Substitution analysis of a nanobody directed at a RelE/ParE family toxin from Polyangium

The target is a toxin of the RelE/ParE family, from a type II toxin-antitoxin system of Polyangium, and the binder is a nanobody of 118 residues. Structures and effects alike are expected from a structure prediction model, not measured, and may not reflect real binding. Residues are numbered sequentially along each chain, not by an antibody scheme.

Target sequence: MRVELLSEARSELQAAAHWYDEQQPGLGDEFVGAVSRVIESVRKTPAAFPVWPGTEGGPTLIRRALVDRFPYAVAFEVHAECVLVLGIPHTRRHPLYWFKRAF

Starting nanobody sequence: QVQLVESGGGLVQPGGSLRLSCVDSRSNLILYISNWYRQAPGKERELVAALANYKSTNYADSVKGRFTISRDNAKNTVYLQMRDLKPEDTAVYYCNLENRESDEPDPWGQGTQVTVSS

Here is the predicted structure of the unmutated complex.
């Protein structure tokens, strides 16, 4: 199954990686590597991930996958031919700002 | 399915410069380790430059200080800037996107010829 990232999700990934690399050189690579690892797990078994709490009333199932070591998550929908990543939010800082990106 | 297109090769004199490009149609470039390989006639394909998922780079000793790998995520393009080119740099250059977390085959481009001669 193919994985697609919304442009907003790609921008969020880049911005977070930049911030981490500013804290410690090389940490940006570790962060993106951790996100990539989670996205691969999502690609293989997307239905194994729980529905994101608070999004159950929307038109589609939006699921959450936690990123190892980092306080971030991958928000995604499962479509017939792809997994669509809606956002890569910080788990403790933002309410569902990406929720309106869902279809 | 082939999703990478290399360009920017050509004929150049020793000491010259070229910039190779590799375009990825899938728009997920940031999730991959980007690699440039080269293969000279009668030789094995060798790694020339690598760009980790975000920023870290690694280079073959033979090209350190002369070659620079970079990425433009907005254009889904990986670059190899080659400076101070030498005849021993003559080869077909290939880009490759690596996802060490995936069990799917890594995509390769068709290659672009670089020829350094007087």
């Amino acid at each position: 199954m193919r994985v697609e990232l919304l442009s907003e999700a790609r921008s969020e990934l880049q911005a977070a990686a930049h911030w981490y690399d500013e804290q410690q050189p090389g940490l940006g690579d570790e962060f993106v590597g951790a996100v990539s690892r989670v996205i691969e797990s999502v690609r293989k078994t997307p239905a194994a991930f729980p529905v994101w709490p608070g999004t159950e009333g929307g038109p589609t199932l939006i699921r959450r996958a936690l990123v190892d070591r980092f306080p971030y998550a991958v928000a995604f929908e499962v479509h017939a031919e792809c997994v669509l990543v809606l956002g890569i939010p910080h788990t403790r800082r933002h309410p569902l700002y990406w929720f309106k990106r869902a279809f | 399915q082939v999703q990478l297109v290399e360009s920017g090769g050509g004929l150049v004199q020793p000491g010259g410069s070229l910039r190779l490009s590799c375009v990825d149609s899938r728009s997920n470039l940031i999730l991959y380790i980007s690699n440039w390989y080269r293969q000279a006639p009668g030789k094995e394909r060798e790694l020339v430059a690598a760009l980790a998922n975000y920023k870290s780079t690694n280079y073959a000793d033979s090209v350190k200080g002369r070659f620079t790998i970079s990425r433009d995520n907005a254009k889904n393009t990986v670059y190899l800037q080659m400076r101070d080119l030498k005849p021993e740099d003559t080869a077909v250059y290939y880009c490759n996107l690596e996802n060490r977390e995936s069990d799917e085959p890594d995509p390769w481009g068709q290659g672009t010829q670089v020829t350094v001669s007087s």

The site is largely helical and mixes small, nonpolar and charged side chains. In the starting model, Tyr54 in CDR2 of the nanobody lies against Ala17, His18, Asp21, Gly28 and Asp29 of the toxin, with a hydrogen bond to His18 and another from its own backbone to Asp29. Its neighbours add polar contacts: Lys55 forms a salt bridge with target Asp21, and Ser56 hydrogen-bonds to target Asp29. In CDR1, Ile30 and Leu31 cover target residues Leu13, Gln14, Ser36 and Ile39, while the side chain of Asn28 hydrogen-bonds to the backbone of target Val3. In CDR3, Glu101 and Glu104 pair with target Arg37 and Arg43, whereas Asp103 sits near target Glu40, a like charge. This nanobody is the first parent sequence; a mutant replaces it only when its predicted affinity is higher.

The first mutant carries Y54K, at the centre of CDR2. The substitution is expected to reduce affinity greatly, and the parent sequence is retained. Tyr54 touches five target residues, but Lys54 cannot be placed with confidence. Lysine brings a positive charge near target Asp21 and Asp29, yet this does not appear to make up for the lost aromatic ring.

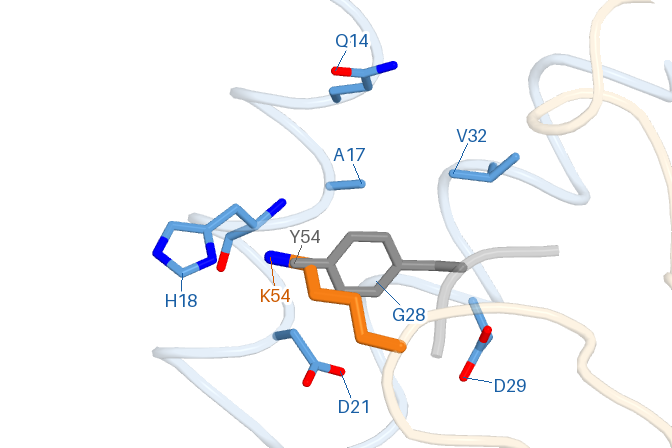
Close-up of Y54K laid onto the parent pose, with the old side chain in gray, the new one in orange and target residues, including His18, Asp21 and Asp29, in blue. Each close-up shows one of several predicted models, with close polar atoms joined by dashes; the text counts only contacts that most of the models share.

The second mutant combines S56N in CDR2 with E101K in CDR3. Together they are expected to reduce affinity, so the parent sequence stands. Asn56 keeps a side-chain hydrogen bond to target Asp29 but loses the one from its backbone. Lys101 still lies against target Arg37, where Glu101 had formed a salt bridge; two positive charges now meet, which probably disfavours binding. The share of each substitution cannot be separated.

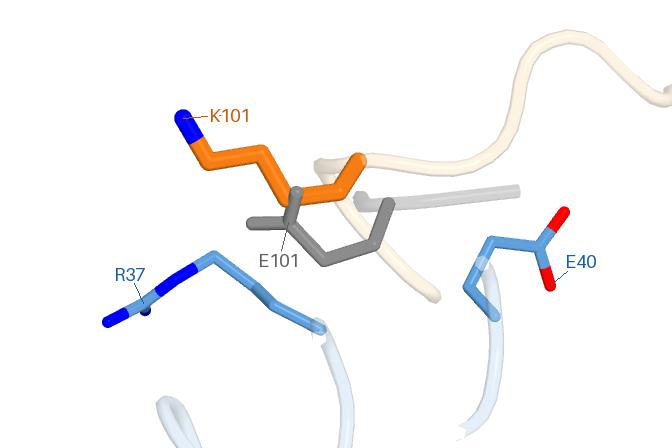
Close-up of E101K, with target residues Arg37 and Glu40.

In the third mutant, Y54R and K55R place two arginines side by side in CDR2. A large reduction in affinity is expected, and the parent sequence is unchanged. Neither arginine has a confident position, so the contacts of Tyr54 and the salt bridge from Lys55 to target Asp21 can no longer be relied on. Arginine preserves the charge at position 55, which may point to the loss of the tyrosine ring as the greater problem, but the pair does not prove it.

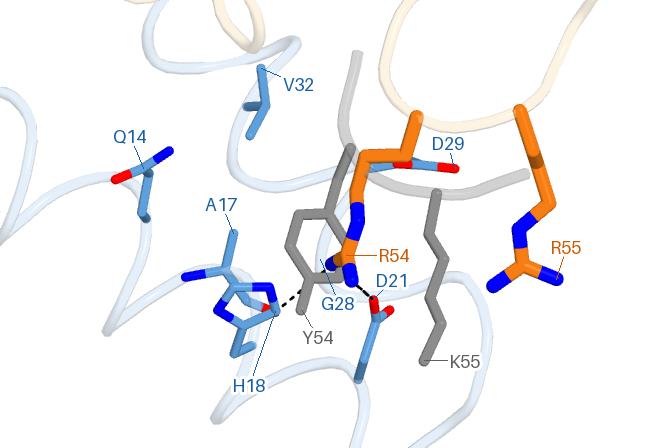
Close-up of Y54R and K55R, with target residues including Ala17, His18, Asp21 and Asp29.

Y54G removes the side chain at position 54 altogether. This substitution is expected to reduce affinity, though less severely than lysine at the same position, and it is not carried forward. Gly54 has no confident placement. With no side chain, it cannot cover the target surface that Tyr54 occupies, which is a likely reason for the loss.

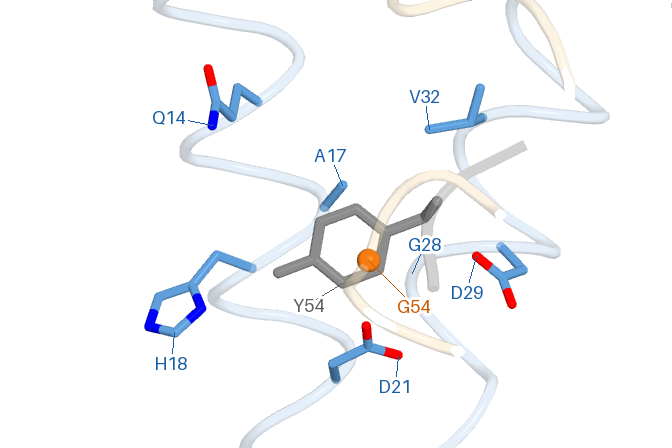
Close-up of Y54G, with target residues including Ala17, His18, Asp21 and Gly28.

The fifth mutant tests A52G, at the edge of CDR2. Affinity is expected to stay about the same, and the parent sequence is kept. Both Ala52 and Gly52 make only marginal contact with target Asp29. Elsewhere, Asn53 gains a backbone hydrogen bond to target Asp29 and a contact with target Gly33, while Tyr54 loses its hydrogen bond to target His18. These changes may roughly offset one another.

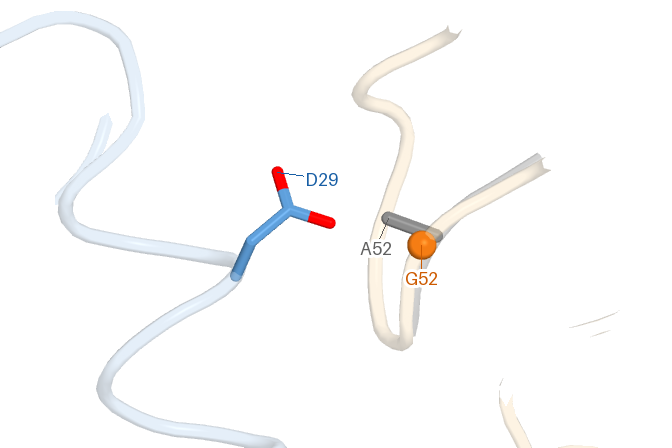
Close-up of A52G, with target residue Asp29.

With Y54D, position 54 receives a short, negatively charged side chain. The substitution is expected to reduce affinity greatly, leaving the parent sequence in place. Asp54 is not confidently positioned. Besides lacking a ring, it would bring negative charge towards target Asp21 and Asp29, so repulsion is a plausible contributor.

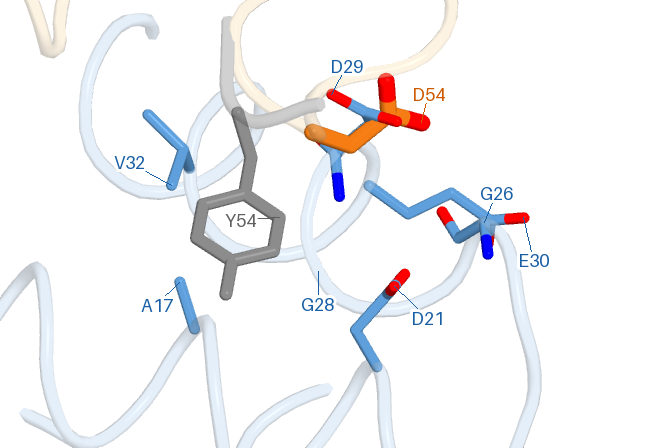
Close-up of Y54D laid onto the parent pose, with target residues including Ala17, Asp21, Gly28 and Asp29.

N28D changes a neutral CDR1 side chain to an acidic one. It is expected to enhance affinity, and the mutant becomes the new parent sequence. The hydrogen bond from Asn28 to the backbone of target Val3 gives way to a salt bridge between Asp28 and target Arg10, a natural match of opposite charges. In the same model, Leu31 reaches target Leu5, and Tyr32 hydrogen-bonds to target Glu40 and Arg43.

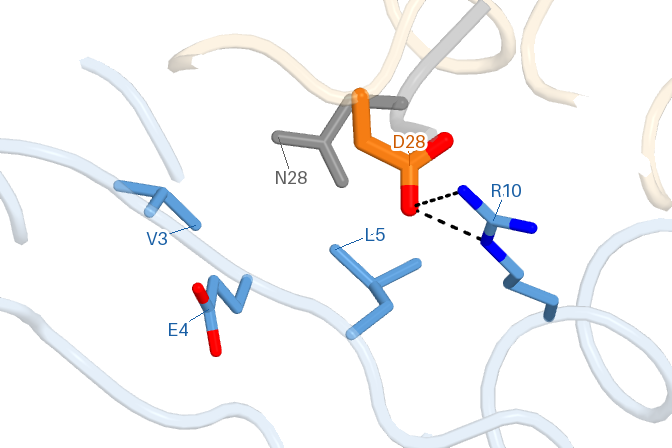
Close-up of N28D, with target residues Val3, Glu4, Leu5 and Arg10.

Starting from the N28D parent, the next mutant carries Y32G in CDR1. Affinity is expected to fall, and the substitution is dropped. Gly32 makes no steady contact with the toxin, so the hydrogen bonds of Tyr32 to target Glu40 and Arg43 disappear. The whole pose also shifts: Leu31 gains contacts with target Leu13 and Ser36, and Arg100 with target Glu40, but Asn53 loses target Gly33. The gains do not seem to compensate.

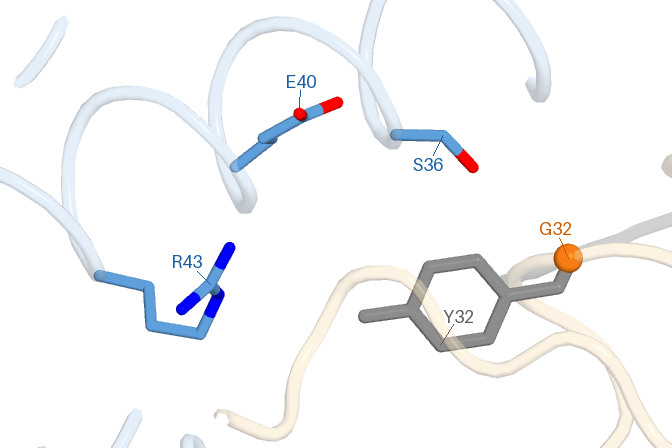
Close-up of Y32G, with target residues Ser36, Glu40 and Arg43.

Y32H puts a smaller aromatic ring at the same position. This too is expected to reduce affinity, and the N28D parent remains. His32 has no steady contact with the toxin, and Asn53 again loses target Gly33. Histidine can form hydrogen bonds in principle, but here it does not replace those made by Tyr32.

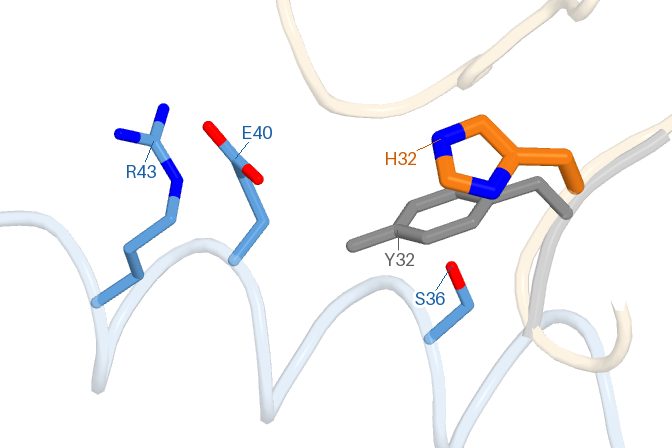
Close-up of Y32H, with target residues Ser36, Glu40 and Arg43.

The following mutant joins Y54H in CDR2 to N99G in CDR3. The combination is expected to reduce affinity and is not adopted. His54 keeps the backbone hydrogen bond to target Asp29 and gains one to target Asp21, but it no longer covers target Gln14, His18 or Asp21. Residue 99 is marginal before and after. Glu101 gains a salt bridge with target Lys44, while Asn73 loses a hydrogen bond to target Gln14. The smaller ring of histidine may explain the reduced coverage, although the two substitutions are not tested apart.

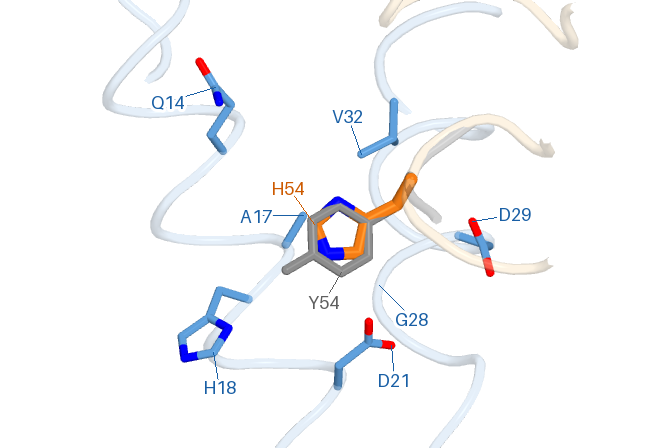
Close-up of Y54H, with target residues including Gln14, His18, Asp21 and Asp29.

N53F replaces a polar CDR2 side chain with a large aromatic one. The mutant is expected to enhance affinity and becomes the parent sequence, now carrying N28D and N53F. Asn53 lies on target Val32 and Gly33; Phe53 covers both and extends to Ser36. A larger nonpolar surface suits this patch, a likely source of the gain. It comes even though Leu31 loses target Leu5 and Tyr32 loses its hydrogen bonds to target Glu40 and Arg43.

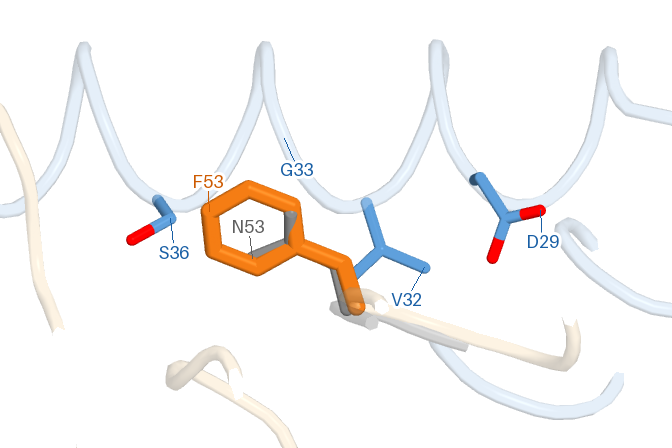
Close-up of N53F, with target residues Asp29, Val32, Gly33 and Ser36.

At the same position, F53L exchanges the ring for a smaller aliphatic side chain. Reduced affinity is expected, and Phe53 is kept. Leu53 touches only target Val32, losing Gly33 and Ser36. The backbone hydrogen bond from Leu31 to target Ser36 and the contact of Ala52 with target Asp29 also vanish. Hydrophobicity alone therefore seems insufficient here; size probably matters too.

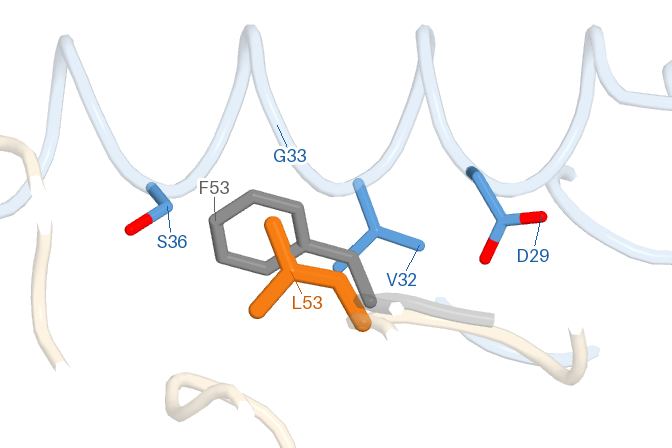
Close-up of F53L, with target residues Asp29, Val32, Gly33 and Ser36.

D28W returns to CDR1 with a bulky, uncharged side chain. The substitution is expected to reduce affinity, so Asp28 stays. Trp28 only grazes target Val3, and the salt bridge with target Arg10 is gone. Added aromatic surface apparently does not replace the lost charge pairing.

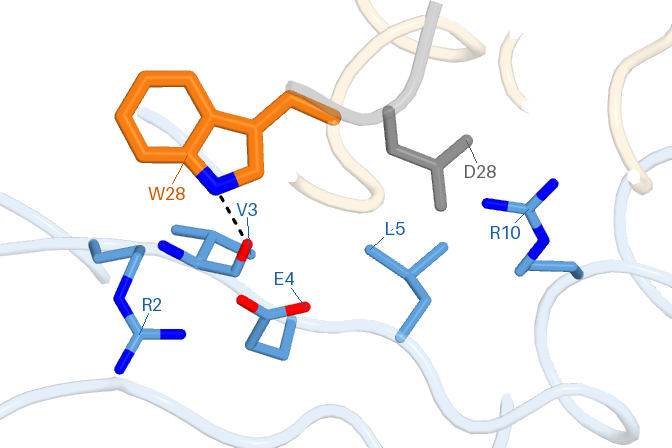
Close-up of D28W, with target residues Arg2, Val3, Glu4, Leu5 and Arg10.

Another double mutant brings Y54D and S56G together in CDR2. Affinity is expected to drop greatly, and the parent sequence is unaffected. Neither new residue has a confident position, leaving the ring contacts of Tyr54 and both hydrogen bonds of Ser56 to target Asp29 without reliable replacements. Y54D alone had a similarly large effect in the starting background, so the contribution of S56G remains unknown.

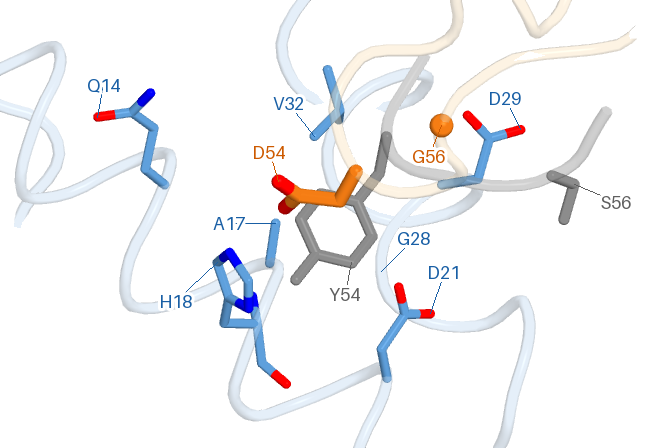
Close-up of Y54D and S56G, with target residues including Ala17, His18, Asp21 and Asp29.

Y32F and F53H alter one aromatic residue in CDR1 and another in CDR2. The pair is expected to reduce affinity and is set aside. Tyr32 makes only slight contact with target Arg43 in this parent, and Phe32 makes none that is steady. His53 retains target Val32 and Gly33 but loses Ser36. The smaller, more polar ring at position 53 may contribute, but the effects cannot be divided.

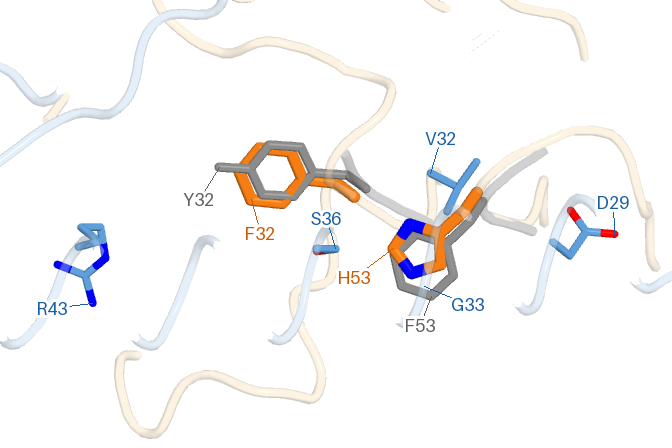
Close-up of F53H and Y32F, with target residues Asp29, Val32, Gly33, Ser36 and Arg43.

R26G removes a charged side chain from CDR1. Little or no change in affinity is expected, and the parent sequence is retained. Arg26 makes only slight contact with target Arg2, and Gly26 makes no steady contact. The near-neutral outcome fits a side chain that contributes little.

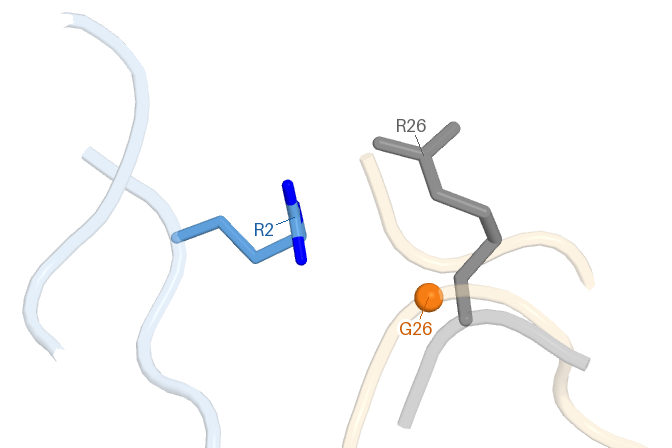
Close-up of R26G, with target residue Arg2.

The next mutant couples L29I in CDR1 with Y54F in CDR2. Together they are expected to enhance affinity, and the mutant becomes the parent sequence. Phe54 keeps the contacts of Tyr54 with target Ala17, His18, Asp21, Gly28 and Asp29, adds Gln14, and retains the backbone hydrogen bond to Asp29. Only the side-chain hydrogen bond to target His18 is lost. Residue 29 has no steady contact with the toxin in either form. The preserved ring may matter more than the hydroxyl group, but an indirect effect of L29I cannot be excluded.

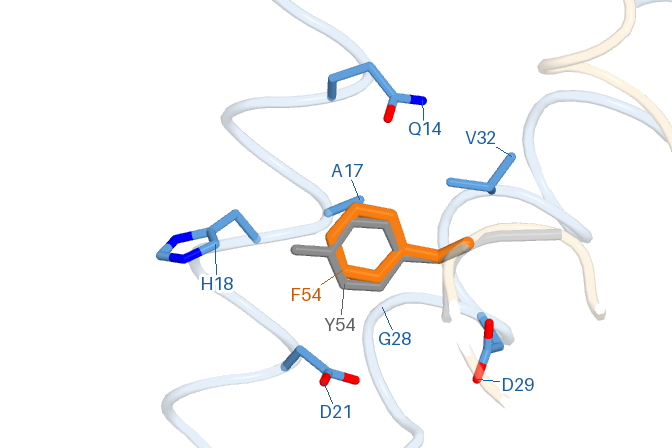
Close-up of Y54F, with target residues including Gln14, Ala17, His18, Asp21 and Asp29.

This last mutant is the best of the series. It carries N28D, L29I, N53F and Y54F, and its predicted affinity is far higher than that of the starting nanobody.

Final nanobody sequence: QVQLVESGGGLVQPGGSLRLSCVDSRSDIILYISNWYRQAPGKERELVAALAFFKSTNYADSVKGRFTISRDNAKNTVYLQMRDLKPEDTAVYYCNLENRESDEPDPWGQGTQVTVSS

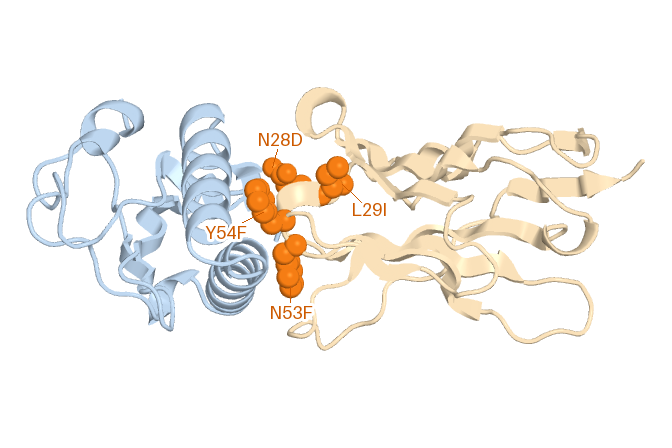
The whole final complex, with the target in pale blue, the nanobody in pale orange and the side chains that differ from the start as orange spheres.

Taken together, the predictions favour a binder that centres CDR2 on the helical surface of the toxin. Position 54 carries much of this interface and calls for a large aromatic side chain over target Ala17, His18, Asp21, Gly28 and Asp29. Tyrosine serves well, and phenylalanine appears in the best design, though its benefit is not separated from that of L29I. Glycine, lysine and aspartate are all expected to weaken binding there, the two charged residues most strongly; arginine and histidine also fare poorly, but only in combinations. Position 53 favours phenylalanine over asparagine or leucine, spanning target Val32, Gly33 and Ser36.

At position 28, an acidic side chain suits target Arg10 better than asparagine or tryptophan. Tyrosine at position 32 is preferred to glycine or histidine in the N28D background, although its hydrogen bonds are absent once Phe53 is present. Lys55, paired with target Asp21, and Ser56, bonded to target Asp29, are sensible to keep, but neither has been tested alone. In CDR3, acidic residues suit the basic side chains of the toxin: in the final model Asp103 pairs with target Lys44, and Glu101 lies against target Arg37. Lysine at position 101 is best avoided, with the reservation that it was tested only alongside S56N. Positions 26 and 52 tolerate glycine with little predicted effect, and so offer little leverage.